A minibinder against a Nudix hydrolase domain-containing protein

The starting design was a 94-residue minibinder that laid its fourth strand against a Nudix hydrolase domain-containing protein from candidate-phyla bacteria. All structures and outcomes described here came from computational prediction, and none was measured in the laboratory.

Target sequence: MLAKGHMSERYYYIETDGMVYLVEQAGWWILPHLTEEIPFPFEVHESMIVAGREVLYCEPMLDYHPREWHHKDEIPGKENVDPLVRQAVHHTLPRVVAEAVIRKQDQLLLVKPLRGFNAGQWTLPGGFVSYGEAPAQSVAREVGEEVGAPCRVGKLVGVETFLGKKSFYTWHMFFYEVELLGEEFHPAPDEIEEVRWFPFAEAIQALQGPKRQRIEELLSSRKSS

Starting binder: MNFNKVESVEVEVEKVKTEKGERTQVIIRVENEKGDKLTSIFLIPDSFDADNVRRVAERIKKTKELKADDNLFFAYLAVLPGVELTVIYIPAPQ

The binder's Val87 and Tyr89 made backbone hydrogen bonds with the target's Val153 and Cys151, pairing strand with strand. They also reached a target helix, Val87 resting against Ala136, Gln137 and Ala140, and Tyr89 against Ala140, Arg141 and Gly144. Along the same stretch of binder, Leu85 met Ala136, Thr86 and Ile88 met Arg152, Ile90 met Pro150, and Pro91 met Ala149 and Pro150. Elsewhere, the binder's Ser40 hydrogen-bonded to Gln137, and its Asn71 lay against Gly132 in a target loop.

Each trial made one substitution in the binder and was compared with the reference, meaning the best design up to that point.

Trial 1 made M1F at the binder's N-terminus, where the methionine only grazed the target's Glu133. The variant was predicted to bind far better and became the reference. Phe1 formed a hydrogen bond to Glu133 through its backbone, and the binder's Phe3 settled against Gly132, Glu133 and Gln137. In this model the binder's Asn71 also hydrogen-bonded to the target, and Leu72 touched Gly132. The ring may have helped indirectly, by seating the whole N-terminal segment against the target loop.

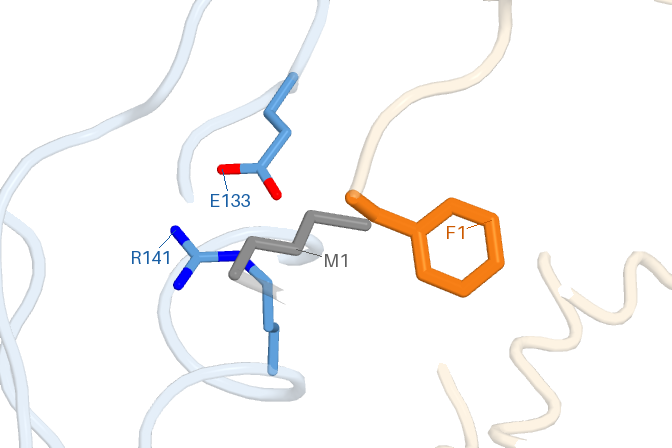
M1F near the target's Glu133 and Arg141, with the old binder laid onto the new pose, the old side chain in gray, the new one in orange and target residues in blue. Only one of the repeated predictions is pictured each time, with dashes for its possible hydrogen bonds; the text follows the consensus of the predictions, so the two can differ.

Trial 2 made N71D in the binder's second helix, where the asparagine hydrogen-bonded to the target's Gln137 and to the backbone of Gly132. Computed binding went down. Asp71 made neither bond and only brushed Gly132. The binder's Leu72 and Leu85 gained contact with Tyr131 and Ala136, respectively, but Phe1 lost its bond to Glu133 and Phe3 left Gly132 and Glu133. Aspartate lacks the amide's hydrogen-bond donor and brings a negative charge near Glu133, and either could account for the loss.

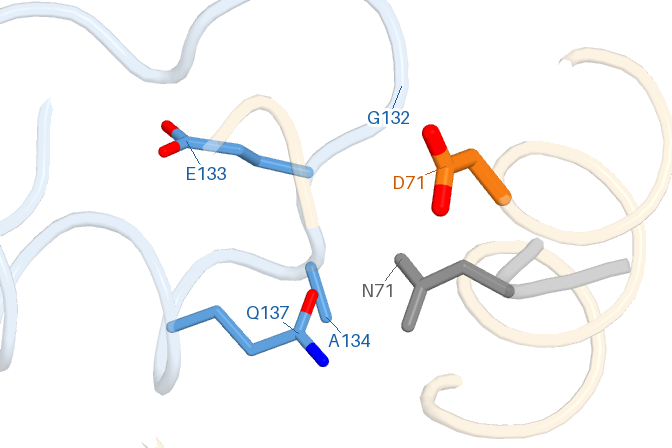
N71D with the target's Gly132, Glu133, Ala134 and Gln137.

Trial 3 made Y89F in the fourth strand, where the tyrosine covered the target's Ala140, Arg141 and Gly144 and paired with Cys151. Predicted binding was essentially unchanged, and the reference kept tyrosine. Phe89 reproduced the same contacts, including the backbone bond. The hydroxyl therefore seemed dispensable, with the ring doing the work of covering a helix face left open by small alanine and glycine residues.

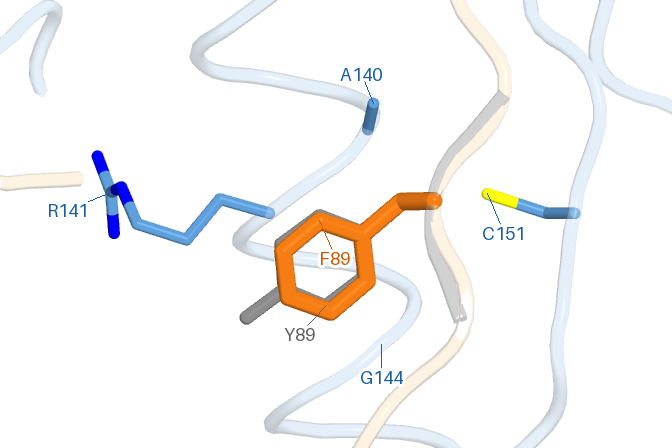
Y89F with the target's Ala140, Arg141, Gly144 and Cys151.

Trial 4 made F3Y in the N-terminal loop, where the phenylalanine lay against the target's Gly132, Glu133 and Gln137. The variant was far inferior by the score. Tyr3 stayed against Gly132 and Glu133 and even formed a hydrogen bond to Gln137, so the contacts did not explain the drop. An extra hydrogen bond need not be a net gain, since polar groups must give up water to make it.

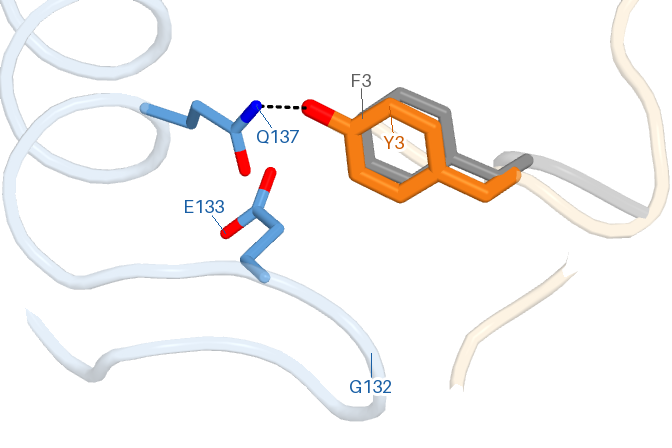
F3Y with the target's Gly132, Glu133 and Gln137.

Trial 5 made N71R, replacing the amide that bridged the target's Gly132 backbone and Gln137. This design was predicted to bind more weakly. Arg71 leaned on Gly132 but made neither hydrogen bond. The binder's Leu85 gained contact with Ala136, while Phe1 lost its bond to Glu133 and Phe3 left Gly132 and Gln137. With both charges now tried, the likelier requirement was a neutral amide of suitable shape, because arginine's donors alone did not preserve the bridge.

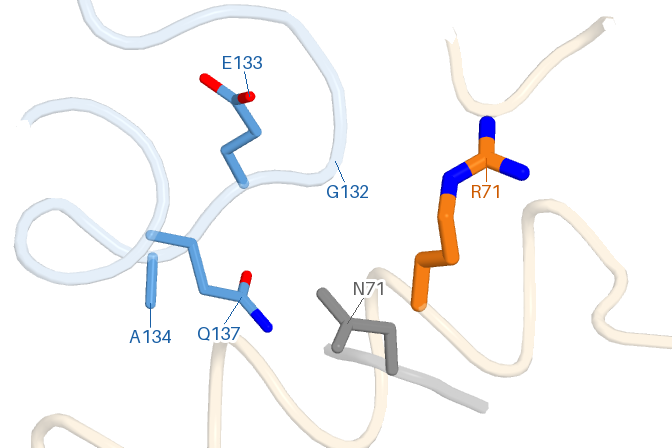
N71R with the target's Gly132, Glu133, Ala134 and Gln137.

Trial 6 made L72F in the second helix, where the leucine rested on the target's Gly132. The substitution was computed to be unfavorable. Phe72 only skimmed Gly132, and the binder's Phe3 lost contact with Gly132 and Glu133. The larger, stiffer side chain may have fitted poorly where the binder's helix and N-terminal loop converged on the same target residue.

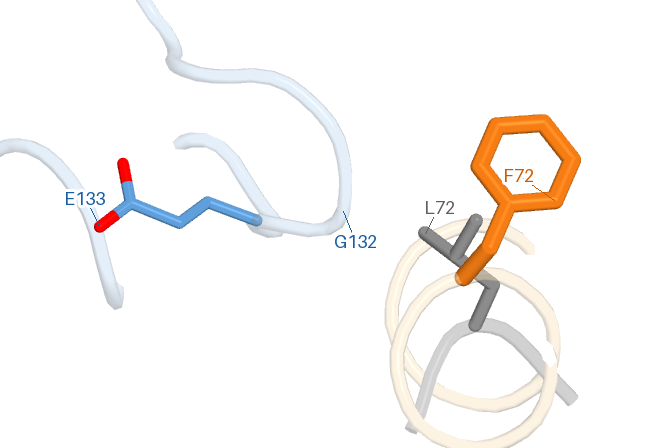
L72F with the target's Gly132 and Glu133.

Trial 7 made L72N, exchanging that same leucine on the target's Gly132 for a polar residue. Computed binding fell sharply. Asn72 had no lasting contact with the target, and the binder's Phe3 came away from Gly132, Glu133 and Gln137. Since both replacements disturbed Phe3, leucine probably supplied the right amount of nonpolar bulk to support this corner. Asparagine is also less suited to a helix.

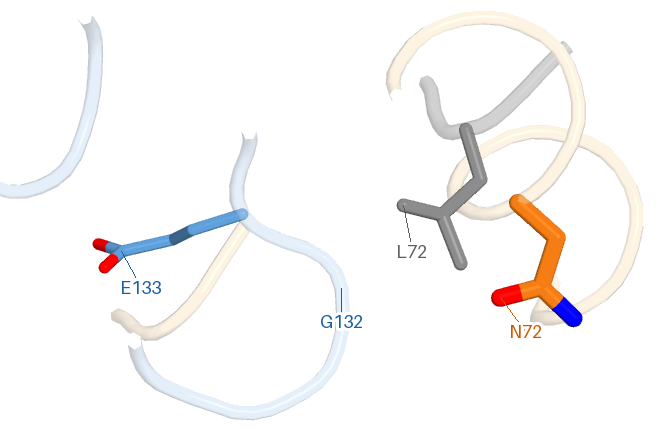
L72N with the target's Gly132 and Glu133.

Trial 8 made L85I in the fourth strand, where the reference's leucine made only glancing contact with the target's Ala136. The variant was predicted to bind worse. Ile85 sat more firmly on Ala136, and the binder's Phe1 now touched Arg141. However, Phe1 lost its bond to Glu133, Phe3 left Gly132, and Asn71 lost its bond to the Gly132 backbone. Branching closer to the main chain may have shifted the binder enough to trade its hold on the loop for a small local gain.

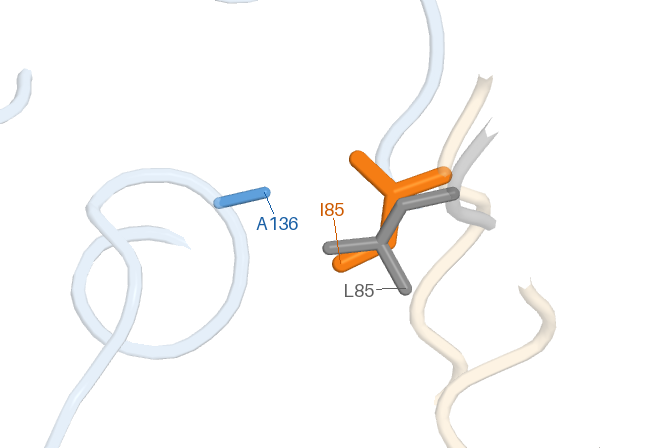
L85I with the target's Ala136.

Trial 9 made F1V, at the residue whose backbone hydrogen-bonded to the target's Glu133. The design was inferior by the score. Val1 instead made a backbone-to-backbone bond with Gly132 and touched Gln137, and the binder's Asn71 gained packing against Gly132. Phe3, though, lost its contacts with Gly132, Glu133 and Gln137. The smaller residue apparently let the terminus dock differently, taking up part of the surface that Phe3 had occupied.

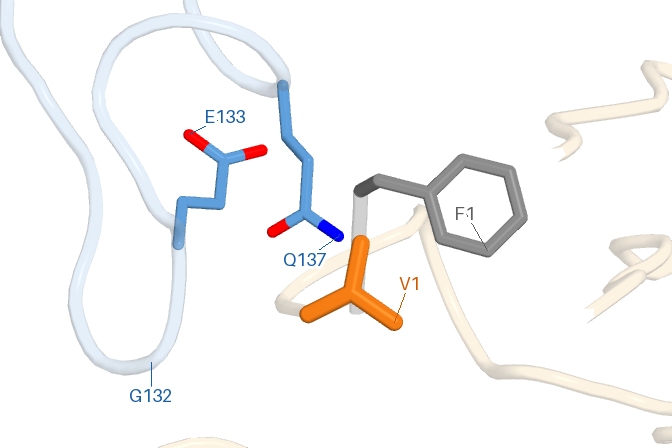
F1V with the target's Gly132, Glu133 and Gln137, the old binder laid onto the new pose.

Trial 10 made N71Q, lengthening the side chain that hydrogen-bonded to the target's Gly132 backbone and Gln137. The variant was predicted to bind more tightly and became the reference, now carrying M1F and N71Q. Gln71 kept both bonds, although the binder's Phe3 loosened from Gly132 and Glu133, and Leu72 from Gly132. The contacts alone did not account for the gain. Glutamine retains the neutral amide that aspartate and arginine lacked, and its extra reach and greater helix preference may have allowed a more comfortable bridge.

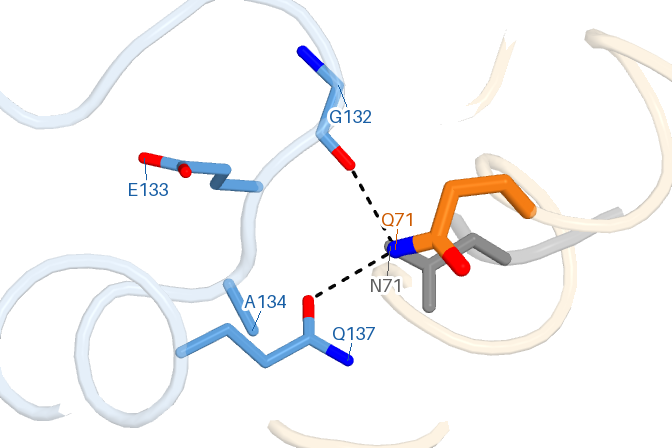
N71Q with the target's Gly132, Glu133, Ala134 and Gln137.

Trial 11 made F3S, at a phenylalanine that now only lightly touched the target's Gly132, Glu133 and Gln137. The substitution was computed to be strongly unfavorable. Serine made no persistent contact, the binder's Gln71 lost both hydrogen bonds, and Pro91 lost a contact with Gly144. Phe3 seemed to matter more than its light touch suggested, perhaps by organizing neighboring parts of the binder. Taken with the tyrosine result, this pointed to a need for a wholly nonpolar ring.

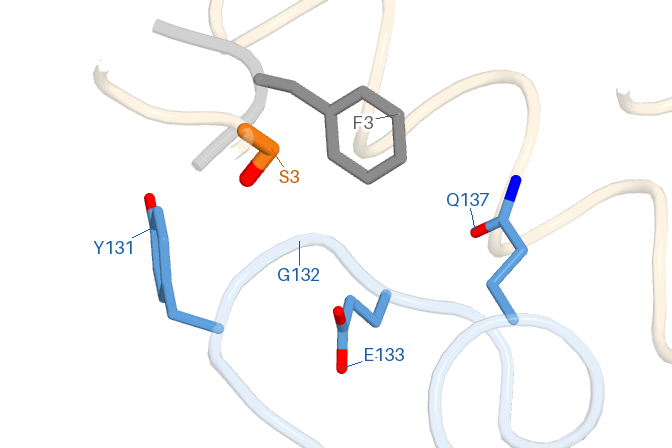
F3S with the target's Tyr131, Gly132, Glu133 and Gln137.

Trial 12 made Y89E, replacing the ring that lay over the target's Ala140, Arg141 and Gly144 beside the backbone pairing with Cys151. The variant was predicted to bind far worse. The prediction no longer placed the binder reliably, so no new contacts could be assigned. Glutamate might in principle pair with Arg141, but a flexible, charged side chain was probably a poor substitute for a flat ring over alanine and glycine.

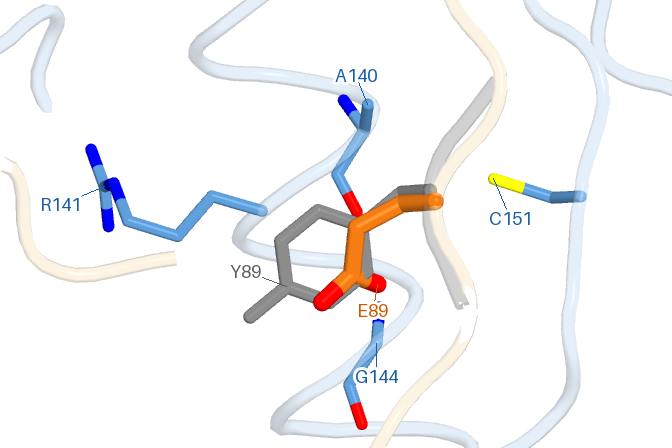
Y89E with the target's Ala140, Arg141, Gly144 and Cys151.

Trial 13 made F1N, putting a small amide on the residue whose backbone bonded to the target's Glu133. Computed binding dropped steeply. Asn1 merely brushed Ser130 and Glu133, the binder's Gln71 lost both hydrogen bonds, and Pro91 left Gly144. Any residue here could offer a backbone bond, yet methionine, valine and asparagine had all missed the one to Glu133, suggesting that the ring held the backbone in position.

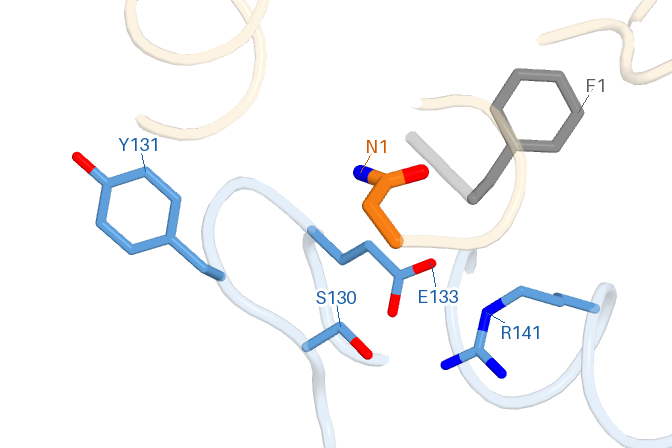
F1N with the target's Ser130, Tyr131, Glu133 and Arg141.

Trial 14 made I90E at the end of the fourth strand, where the isoleucine rested against the target's Pro150. The design was far inferior by the score. Glu90 found no stable partner on the target. The binder's Phe1 switched its backbone bond from Glu133 to Glu145 and Phe3 gained contact with Glu133, while Ser40 lost its bond to Gln137 and Gln71 its bond to Gly132. A carboxylate has little to gain from a proline ring, and losing this nonpolar contact probably let the binder shift as a whole.

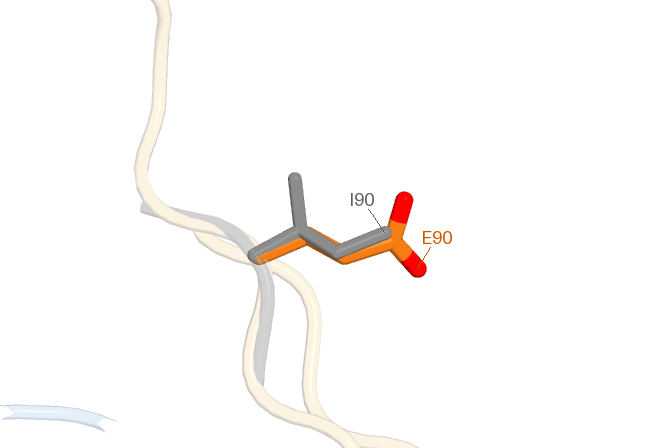
I90E with the old binder laid onto the new pose and no target residue near enough to be drawn.

Trial 15 made F1S, again at the phenylalanine linked through its backbone to the target's Glu133. The variant was predicted to bind much more weakly. The backbone of Ser1 bonded to Glu145 instead, the binder's Gln71 lost both hydrogen bonds, and Ile90 left Pro150. As with valine, a bond elsewhere did not compensate. Both small polar replacements cost more than valine had, consistent with a role for hydrophobic bulk in positioning the terminus.

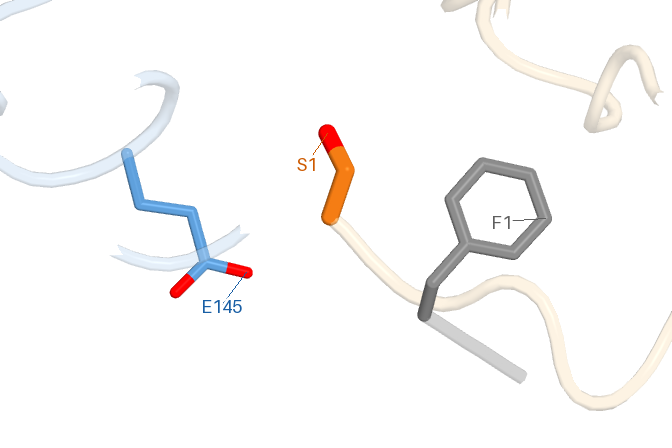
F1S with the target's Glu145, the old binder laid onto the new pose.

Trial 16 made Y89T, at the tyrosine that covered the target's Ala140, Arg141 and Gly144 and paired with Cys151. The substitution was computed to be highly unfavorable. As with glutamate, no dependable binding arrangement emerged. Threonine is uncharged and well suited to strands, so charge alone was unlikely to explain the losses here. What both lacked, and phenylalanine had kept, was an aromatic ring broad enough to cover the helix face.

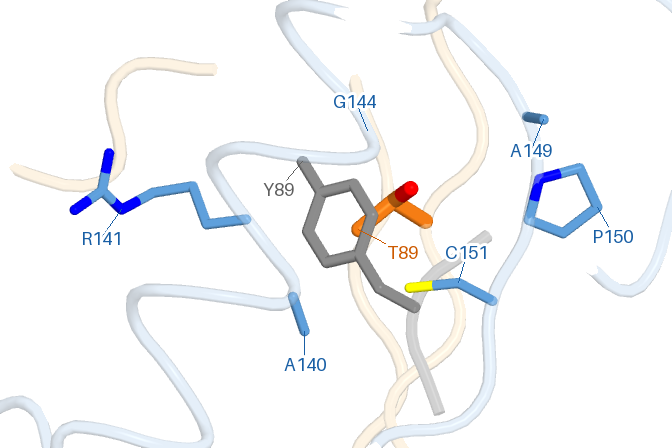
Y89T with the target's Ala140, Arg141, Gly144, Ala149, Pro150 and Cys151.

Trial 17 made V79M in the second helix, where the valine had no consistent contact with the target. The variant was superior by the score and became the reference. Met79 reached the target's Pro135 and Phe174. Its long, flexible side chain probably spanned a gap that valine could not, burying additional nonpolar surface.

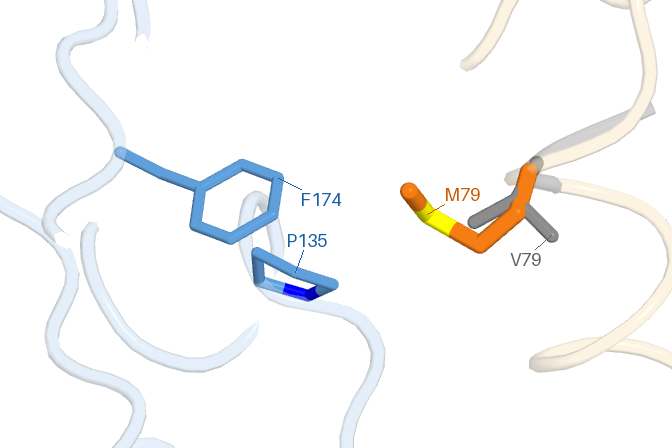
V79M with the target's Pro135 and Phe174.

The best design overall carried M1F, N71Q and V79M. It was predicted to bind far better than the starting design, and its interface was modelled with confidence.

Final binder: FNFNKVESVEVEVEKVKTEKGERTQVIIRVENEKGDKLTSIFLIPDSFDADNVRRVAERIKKTKELKADDQLFFAYLAMLPGVELTVIYIPAPQ

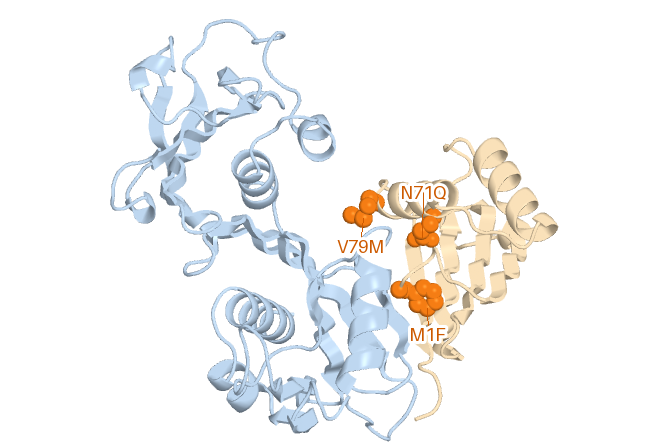
The whole final complex, with the target in pale blue, the binder in pale orange and the side chains that differ from the start as orange spheres.

For this target, the predictions favored a binder strand paired through positions 87 and 89 with the target's Val153 and Cys151. Position 89 called for an aromatic ring over Ala140, Arg141 and Gly144, with tyrosine and phenylalanine about equal. Nonpolar isoleucine suited position 90 against Pro150, and leucine was preferred at 85 beside Ala136. The binder's Ser40, Thr86, Val87, Ile88 and Pro91 kept their starting roles, and Ala75 touched the target's Ala134, but none of these was varied.

Around the target's Gly132, Glu133 and Gln137, the predictions favored phenylalanine at binder positions 1 and 3, leucine at 72, and a neutral amide at 71, glutamine ahead of asparagine. At 79 they favored methionine, a nonpolar side chain long enough to reach the target's Pro135 and Phe174. They weighed against charge at 71, glutamate at 89 or 90, small polar residues at 1, 3, 72 or 89, valine at 1, tyrosine at 3 and phenylalanine at 72. They also argued against gaining a local contact at the expense of the hydrogen bonds from Phe1 and Gln71 to the target loop.